# Redesigning a nanobody against a DUF5615 family PIN-like protein

Target, a DUF5615 family PIN-like protein from Spirosomataceae (possibly a single domain of it): MCQFADEQNLIVITKDEDFRNSFLLSRTPRKLVKIVLGNISNQILIELIEKNLPLISKLNNENGFYLELSEYPSVYTF

Starting binder, a 117-residue nanobody: QVQLVESGGGLVQPGGSLRLSCAASRSDFKILYMGWYRQAPGKERESVASHFDGALRLYADSVKGRFTISRDNAKNTVYLQMNSLKPEDTAVYYCTTYGEDQVEKSWGQGTQVTVSS

Folding the sequences together gives this model.
């Protein structure tokens, strides 16, 4: 997933902690959005991601980024 | 703004299948999200399936396991394969994405799906 996403310049959006660990250790996937909210409905998750699409689109102009989505987004770019 | 053209709706018996298509106009910005919503008479428009950049696909609980969203990025086209259709799936189905600012949704004109014996 990480290699394919980086080759295709894709944004990985996931709840999976393995992707956060991979980013911290190896800077891959290069563009990562981590959902840190607990067990929420798909409807709430869809709304959360949609609400943050302006931020995600802006970050997509960077070489890479890590965004945590919760009630208050936290961002790291490089 | 993005123009959306839906097709594939129709009348089908319970248990049947339909495949919806939605082509988005070419844009100079990356389309990060394409989705399907539906609105039954007297009800609010509700999310059915969402396709986000990369591999993330999300479904309403009521359609999970029966509906599959997919996207052809080269054509900016999203598809909704609807299997095992039920009368409660009867609605106008709308394709949607966000415009350049990622704030306001663009909507198609809708395609009617009717599931009736």
């Amino acid at each position: 997933m990480c290699q394919f996403a980086d080759e295709q310049n894709l944004i990985v959006i996931t709840k999976d902690e393995d992707f956060r660990n991979s980013f911290l250790l190896s800077r891959t996937p290069r563009k990562l959005v981590k959902i840190v909210l607990g067990n929420i409905s798909n409807q709430i998750l869809i709304e959360l991601i949609e609400k943050n699409l302006p931020l995600i689109s802006k970050l997509n102009n960077e070489n890479g980024f890590y965004l945590e989505l919760s009630e208050y987004p936290s961002v790291y770019t490089f | 703004q993005v123009q959306l053209v839906e097709s594939g709706g129709g009348l089908v018996q319970p248990g049947g299948s339909l495949r919806l298509s939605c082509a988005a106009s070419r844009s100079d910005f990356k389309i990060l999200y394409m989705g399907w919503y539906r609105q039954a008479p007297g009800k609010e428009r509700e999310s059915v399936a969402s396709h986000f950049d990369g591999a993330l696909r999300l479904y309403a609980d009521s359609v999970k396991g029966r509906f599959t969203i997919s996207r052809d990025n080269a054509k900016n086209t999203v598809y909704l394969q609807m299997n095992s259709l039920k009368p409660e799936d009867t609605a106008v189905y709308y394709c949607t994405t966000y415009g350049e600012d990622q704030v306001e949704k663009s909507w198609g004109q809708g395609t009617q799906v009717t599931v009736s014996s």

The target site combines a helical face (Ile46, Ile49, Glu50, Leu53, Ile56, Ser57) with a loop and strand running from Asn9 to Ile13. The binder initially reaches it through all three CDR loops. Numbering is sequential along each chain, without an antibody scheme.

All structures and binding outcomes here are computed predictions, not assay results. Each round is compared with the parent sequence, the best design up to that point.

## Round 1

Let's talk about Glu100Ala + Val103Gly + Lys105Arg. Predicted binding is essentially unchanged, so the parent sequence stays. In CDR3, Arg105 preserves the lysine's salt bridge to target Glu50, as suits another long, positive side chain. Positions 100 and 103 make little contact before or after.

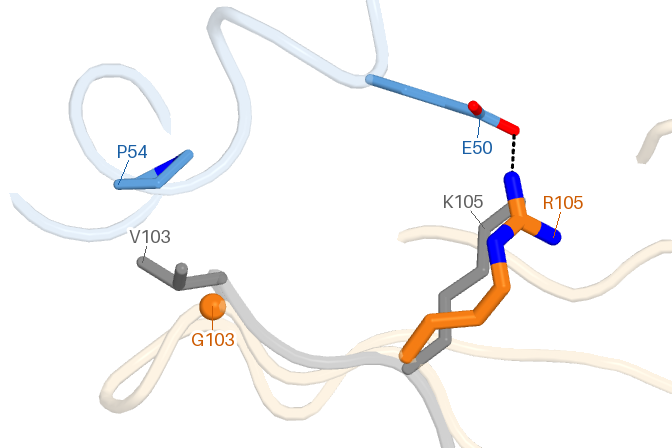
Lys105Arg and Val103Gly near target Glu50 and Pro54, with old side chains gray, new ones orange and target residues blue. The close-ups each come from a single predicted structure, whose polar contacts are dashed; only those that persist from model to model count as bonds in the text.

## Round 2

The predicted outcome of Tyr33Phe + Asp53Pro + Tyr98Asn + Asp101Trp is a large loss, and the swaps are dropped. No reliable binding arrangement emerges. In the parent, binder Asp53 hydrogen-bonds to the backbone of target Ile11, which proline's side chain cannot do, and binder Tyr98 covers target Glu50 and Leu53. Losing either could matter.

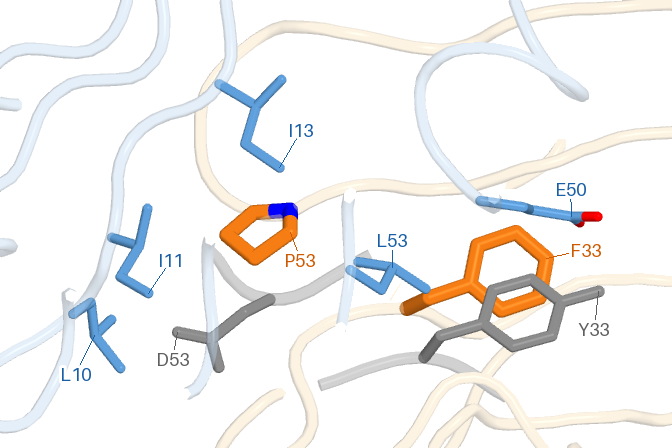
Asp53Pro and Tyr33Phe with target Leu10, Ile11, Glu50 and Leu53.

## Round 3

For the Tyr33Leu + Ala55Asp + Val103Gly variant, the interface is predicted to bind better, making this the parent sequence. In CDR1, Leu33 settles against target Glu50 and Leu53, which the tyrosine only grazed. Binder Tyr98 trades its Glu50 contacts for target Pro54, while framework Tyr37 and Ser47 reach the helix. Asp55 gives up the alanine's contact with target Met1, and Gly103 sits clear. A closer helix fit plausibly explains the gain.

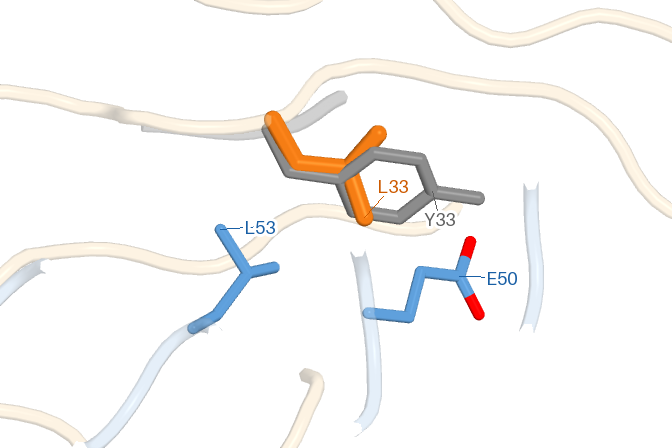
Tyr33Leu beside target Glu50 and Leu53.

## Round 4

Consider Gly54Ser + Tyr59Phe + Tyr98Phe. The set hurts predicted binding and is discarded. Binder Phe59 keeps the backbone hydrogen bond to target Asn42, Phe98 still meets target Leu53 and Pro54, and Ser54 remains peripheral. These contacts hardly explain the loss, although binder Leu32, Ser50 and Phe52 each lose some hold on the helix.

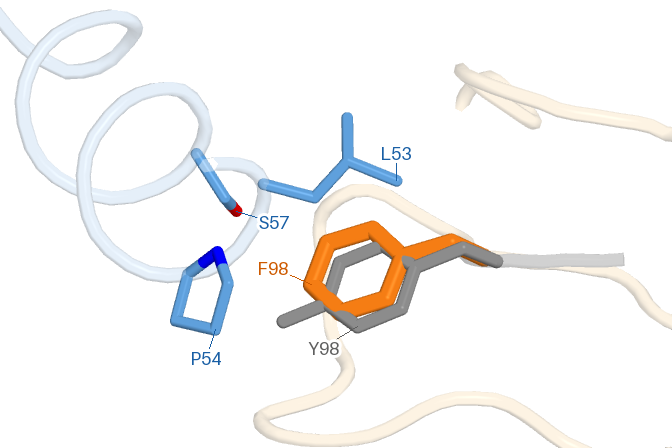
Tyr98Phe with target Leu53, Pro54 and Ser57.

## Round 5

The computed outcome of Lys30Asn + Asp53Gly + Gly54Asp + Glu100Ala is no clear change, leaving the parent in place. Binder Asn30 keeps the lysine's bond to the target Asn9 backbone and adds one to Ile11, perhaps replacing the bond lost with binder Asp53. Asp54 finds no partner. Ala100 retains a backbone bond to target Ser57 but loses the glutamate's contact with Asn60.

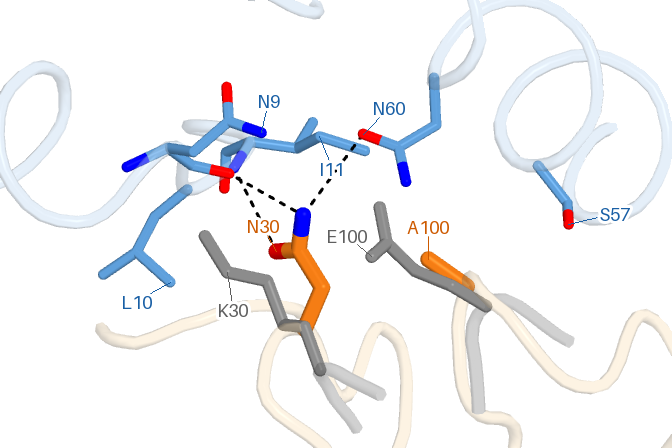
Lys30Asn and Glu100Ala near target Asn9, Ile11, Ser57 and Asn60, with the old binder overlaid on the new pose.

## Round 6

With Lys30Asn + Asp53Gly + Arg57Thr + Gln102Thr, the interface is predicted to bind worse, so the parent stays. This time binder Asn30 merely brushes target Asn9 and Asn60, and nothing replaces the backbone bonds that Lys30 and Asp53 made to the target loop. Neither threonine engages the target, nor did its predecessor. Asparagine's compensation in round 5 seems to depend on context.

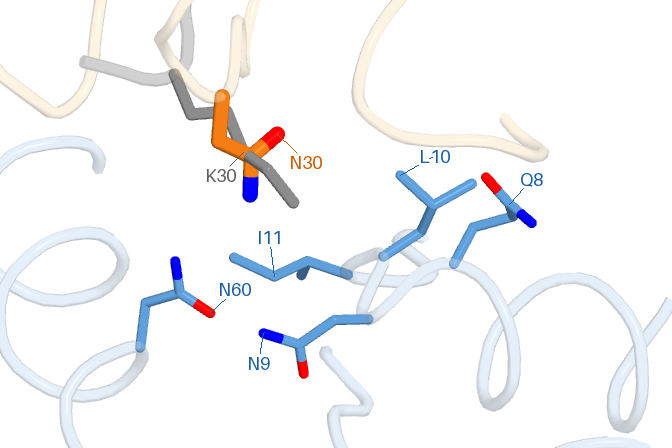
Lys30Asn with target Asn9, Leu10, Ile11 and Asn60.

## Round 7

Let's talk about Leu32Lys + Gly54Leu + Tyr59Ser. Predicted binding suffers, and none is kept. Binder Leu32 lay against target Leu53 and Ser57, whereas the lysine only skims Leu10; a charge probably suits that largely nonpolar spot poorly. Binder Leu54 gains hydrophobic contact with target Met1, Phe4 and Leu10, and Ser59 keeps the backbone bond to target Asn42.

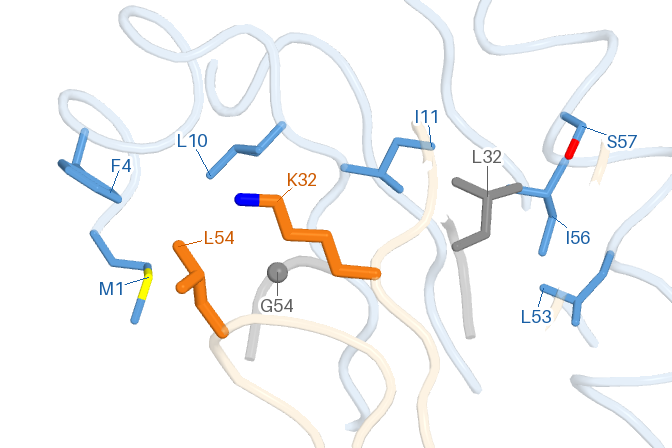
Gly54Leu and Leu32Lys with target Met1, Phe4, Leu10 and Leu53.

## Round 8

The predicted outcome of Ser50Tyr + Phe52Trp + Glu100Thr is a loss, and the parent stands. In CDR2, Tyr50 adds a hydrogen bond to target Glu50, while Trp52 spreads from target Ile11 to Ile56. However, binder Leu32, Leu33 and Ser47 lose helix contacts, and Thr100 lacks the glutamate's bonds to target Ser57 and Asn60. The larger rings may displace their neighbors.

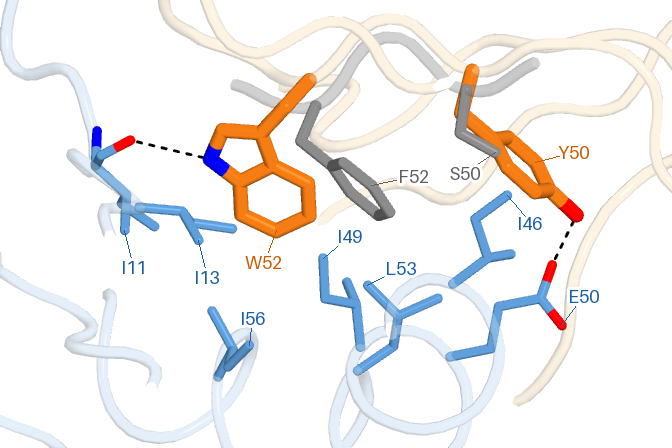
Phe52Trp and Ser50Tyr with target Ile11, Ile46, Glu50 and Leu53.

## Round 9

The Lys30Leu + Phe52Leu + Gly54Phe + Leu56Tyr variant is expected to bind worse and is set aside. Binder Phe54 lies broadly across target Met1, Phe4 and Leu10, and Tyr56 extends to target Ile35. But Leu30 cannot make the lysine's bond to target Asn9, and Leu52 keeps target Ile49 while exchanging Ile13 and Glu50 for Ile46. Extra hydrophobic contact at the edge apparently fails to compensate.

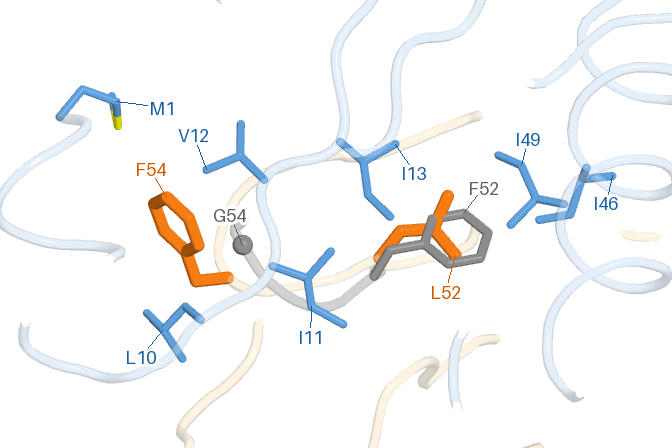
Gly54Phe and Phe52Leu with target Met1, Leu10, Ile46 and Ile49.

## Round 10

Take Leu33Tyr + Gly54Asp + Glu100Asp. The combination hurts predicted binding, so binder Leu33 stays. The restored tyrosine hydrogen-bonds to target Glu50, yet binder Leu32, Ser47 and Phe52 lose helix contacts, again suggesting crowding. Asp54 is unengaged, and the shorter Asp100 no longer reaches target Asn60.

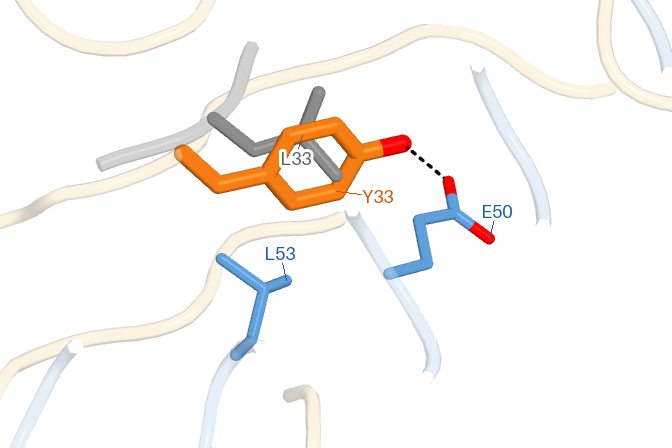
Leu33Tyr beside target Glu50 and Leu53.

## Round 11

The computed outcome of Phe29Ile + Asp53Gly + Gly54Val + Gln102Thr is an improvement, and all are carried forward. Where glycine made only glancing contact, binder Val54 nestles among target Met1, Leu10 and Val12 and forms a backbone-to-backbone hydrogen bond with Ile11. That may replace the bond lost with binder Asp53, and valine favors such strand-like geometry. Ile29 and Thr102 stay off the target. Asp53Gly and Gln102Thr also appeared in the losing round 6, so Val54 is a likely, though unisolated, contributor.

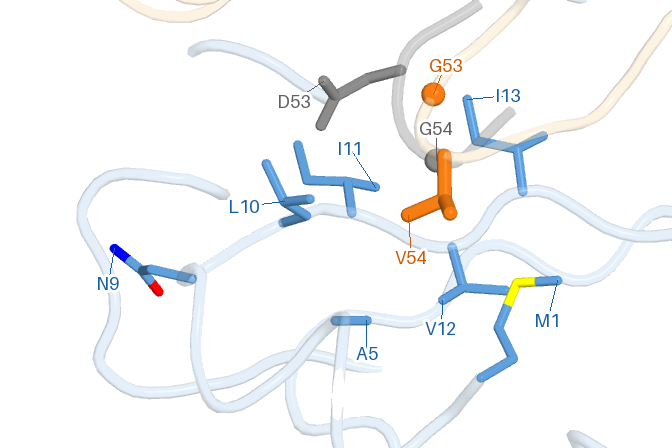
Gly54Val and Asp53Gly with target Met1, Leu10, Ile11 and Val12.

## Round 12

For Ser50Met + Glu100Ala + Asp101Asn + Lys105Arg, the interface is predicted to bind better, giving a new parent sequence. Binder Met50 rests on target Ile46, a hydrophobic partner the serine was only grazing. Ala100 bonds through its backbone to target Ser57 and Asn60, and binder Gly103 gains a bond to Ser57. Asn101 loses the aspartate's bond to Asn60, while Arg105 maintains the salt bridge. Glu100Ala and Lys105Arg were in the neutral round 1, hinting that the other swaps or the changed context matter.

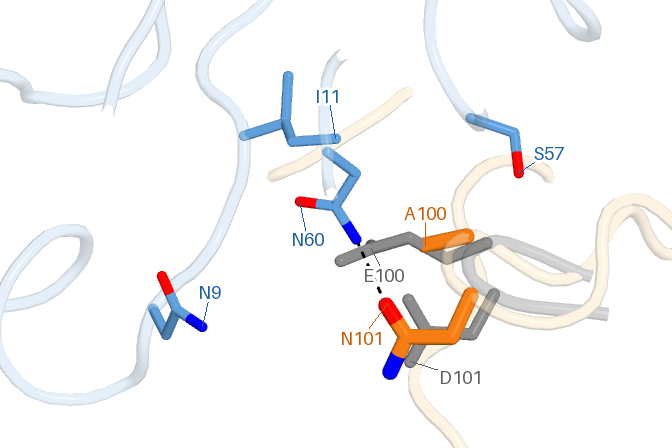
Glu100Ala and Asp101Asn near target Ser57 and Asn60.

## Round 13

Let's talk about Leu33His + Phe52Trp + Asp55Trp + Tyr59Met. Predicted binding falls sharply, and the set is dropped. Binder Phe52 spanned target Ile46, Ile49, Glu50 and Leu53; tryptophan retains only Leu53. Trp55 reaches target Met1, Val12 and Phe19, but binder Val54 loses Val12. His33 adds a bond to target Glu50, and Met59 keeps its backbone bond. Disrupted central packing is the likeliest cause.

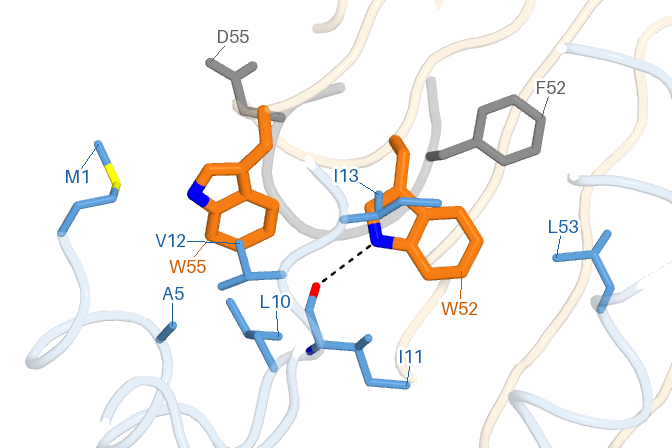
Phe52Trp and Asp55Trp with target Met1, Val12 and Leu53.

## Round 14

The predicted outcome of Leu32Phe + Leu58Tyr + Asn101Ile + Arg105Leu is a large loss, so the parent remains. No trustworthy complex is obtained. Binder Leu32 had fitted among target Ile11, Leu53 and Ile56, and Leu58 against target Leu45 and Ile46; aromatic rings may overfill these spaces. Leu105 also cannot form the salt bridge to target Glu50.

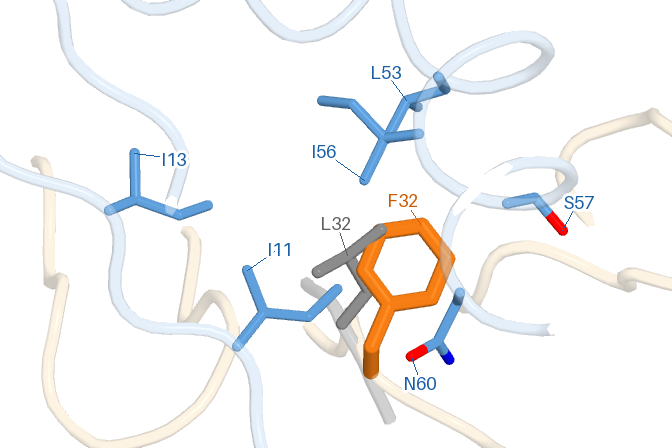
Leu32Phe with target Ile11, Leu53 and Ile56.

## Round 15

The Gly53Ala + Tyr98Asn + Ala100Pro variant is predicted to bind far worse and is discarded. Binder Ala53 gains contact with target Ile11 and Ile13, but the small, polar Asn98 loses target Pro54. Pro100 keeps only the Ser57 bond, and binder Gly103 loses its own. Losing the ring while stiffening the backbone may unseat CDR3.

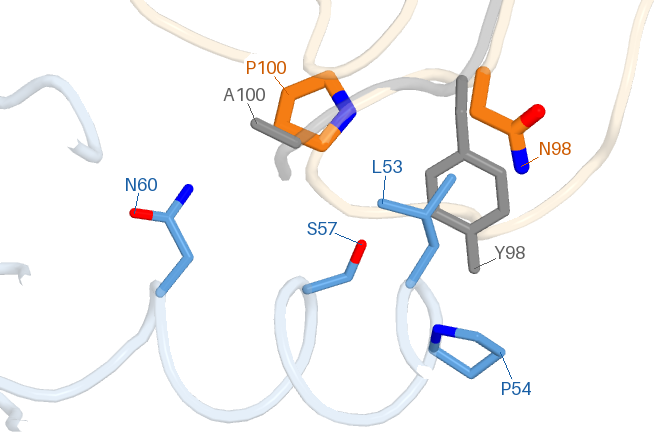
Tyr98Asn and Ala100Pro with target Leu53, Pro54, Ser57 and Asn60.

## Round 16

Consider Phe52Asp + Leu56Arg + Asn101Ser + Gly103Lys. The set badly hurts predicted binding, and none is kept. The placement is too uncertain to assign contacts. Charges replace binder Phe52, on the helix, and Leu56, on target Ile13, and burying them would probably be costly. Lys103 also adds bulk where the binder backbone met target Ser57.

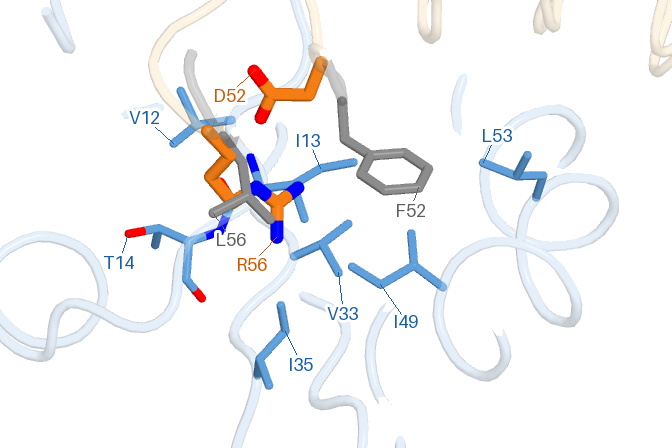
Leu56Arg and Phe52Asp near target Ile13, Ile49 and Leu53, with the variant overlaid on the earlier design's pose.

## Round 17

The computed outcome of Lys30Pro + Leu32Tyr + Asp55Asn + Ala100Val is a large loss, leaving the parent unchanged. CDR1 lets go at both swapped positions: Pro30 loses target Gln8 and Leu10, and Tyr32 loses target Ile11, Leu53 and Ile56. Binder Asn55 meets target Met1, and Val100 exchanges its Asn60 bond for contact with target Ile11, apparently too little to compensate.

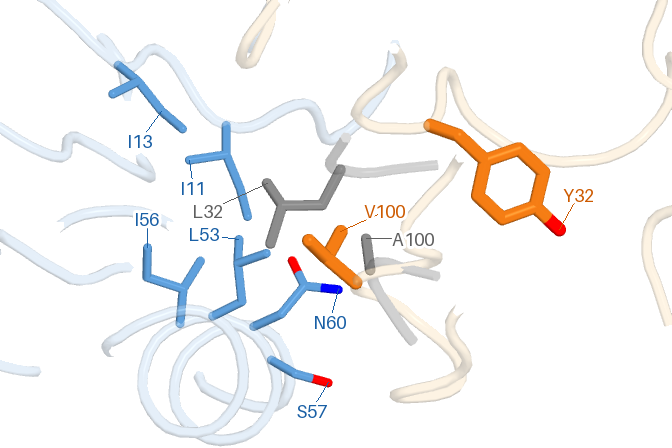
Leu32Tyr and Ala100Val with target Ile11, Leu53, Ile56 and Asn60.

## What the target wants

The best design, from round 12, is: QVQLVESGGGLVQPGGSLRLSCAASRSDIKILLMGWYRQAPGKERESVAMHFGVDLRLYADSVKGRFTISRDNAKNTVYLQMNSLKPEDTAVYYCTTYGANTGERSWGQGTQVTVSS

It carries the swaps of rounds 3, 11 and 12, has a confidently modelled interface, and is predicted to bind far better than the start.

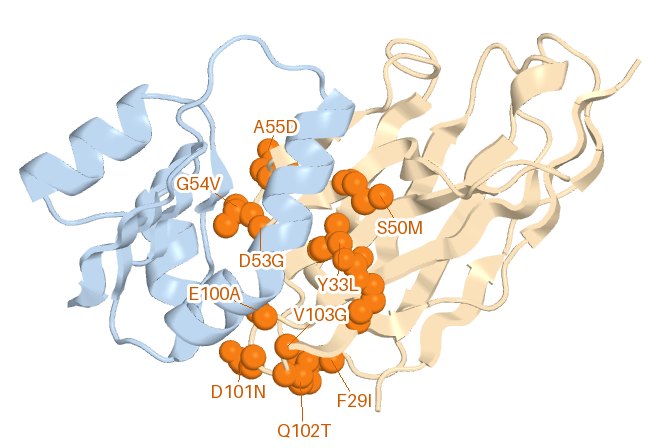
The final complex, with the target pale blue, the binder pale orange and side chains that differ from the start as orange spheres.

Because swaps always come in groups, preferences at single positions are inferences. The predictions favor a close-fitting hydrophobic center: binder Phe52 across target Ile46, Ile49 and Leu53, with Leu32, Leu33 and Tyr98 also covering Leu53. Flexible or aliphatic side chains complete it, with binder Met50 and Leu58 on target Ile46 and Leu56 on target Ile13.

Around that center, they favor a compact Val54 beside Gly53, pairing with the target backbone at Ile11, and Lys30 reaching the target loop. Binder position 105 suits a positive charge facing target Glu50, which framework Tyr37 also hydrogen-bonds. Small residues at binder 100 and 103 accompany backbone bonds to target Ser57. Binder position 59 holds target Asn42 through its backbone with varied side chains.

The predictions argue against charges or larger rings at binder 32 and 52, asparagine at 98, and prolines at the loop positions tried. Added contacts or hydrogen bonds repeatedly fail to improve predicted binding when the existing packing on the target helix gives way.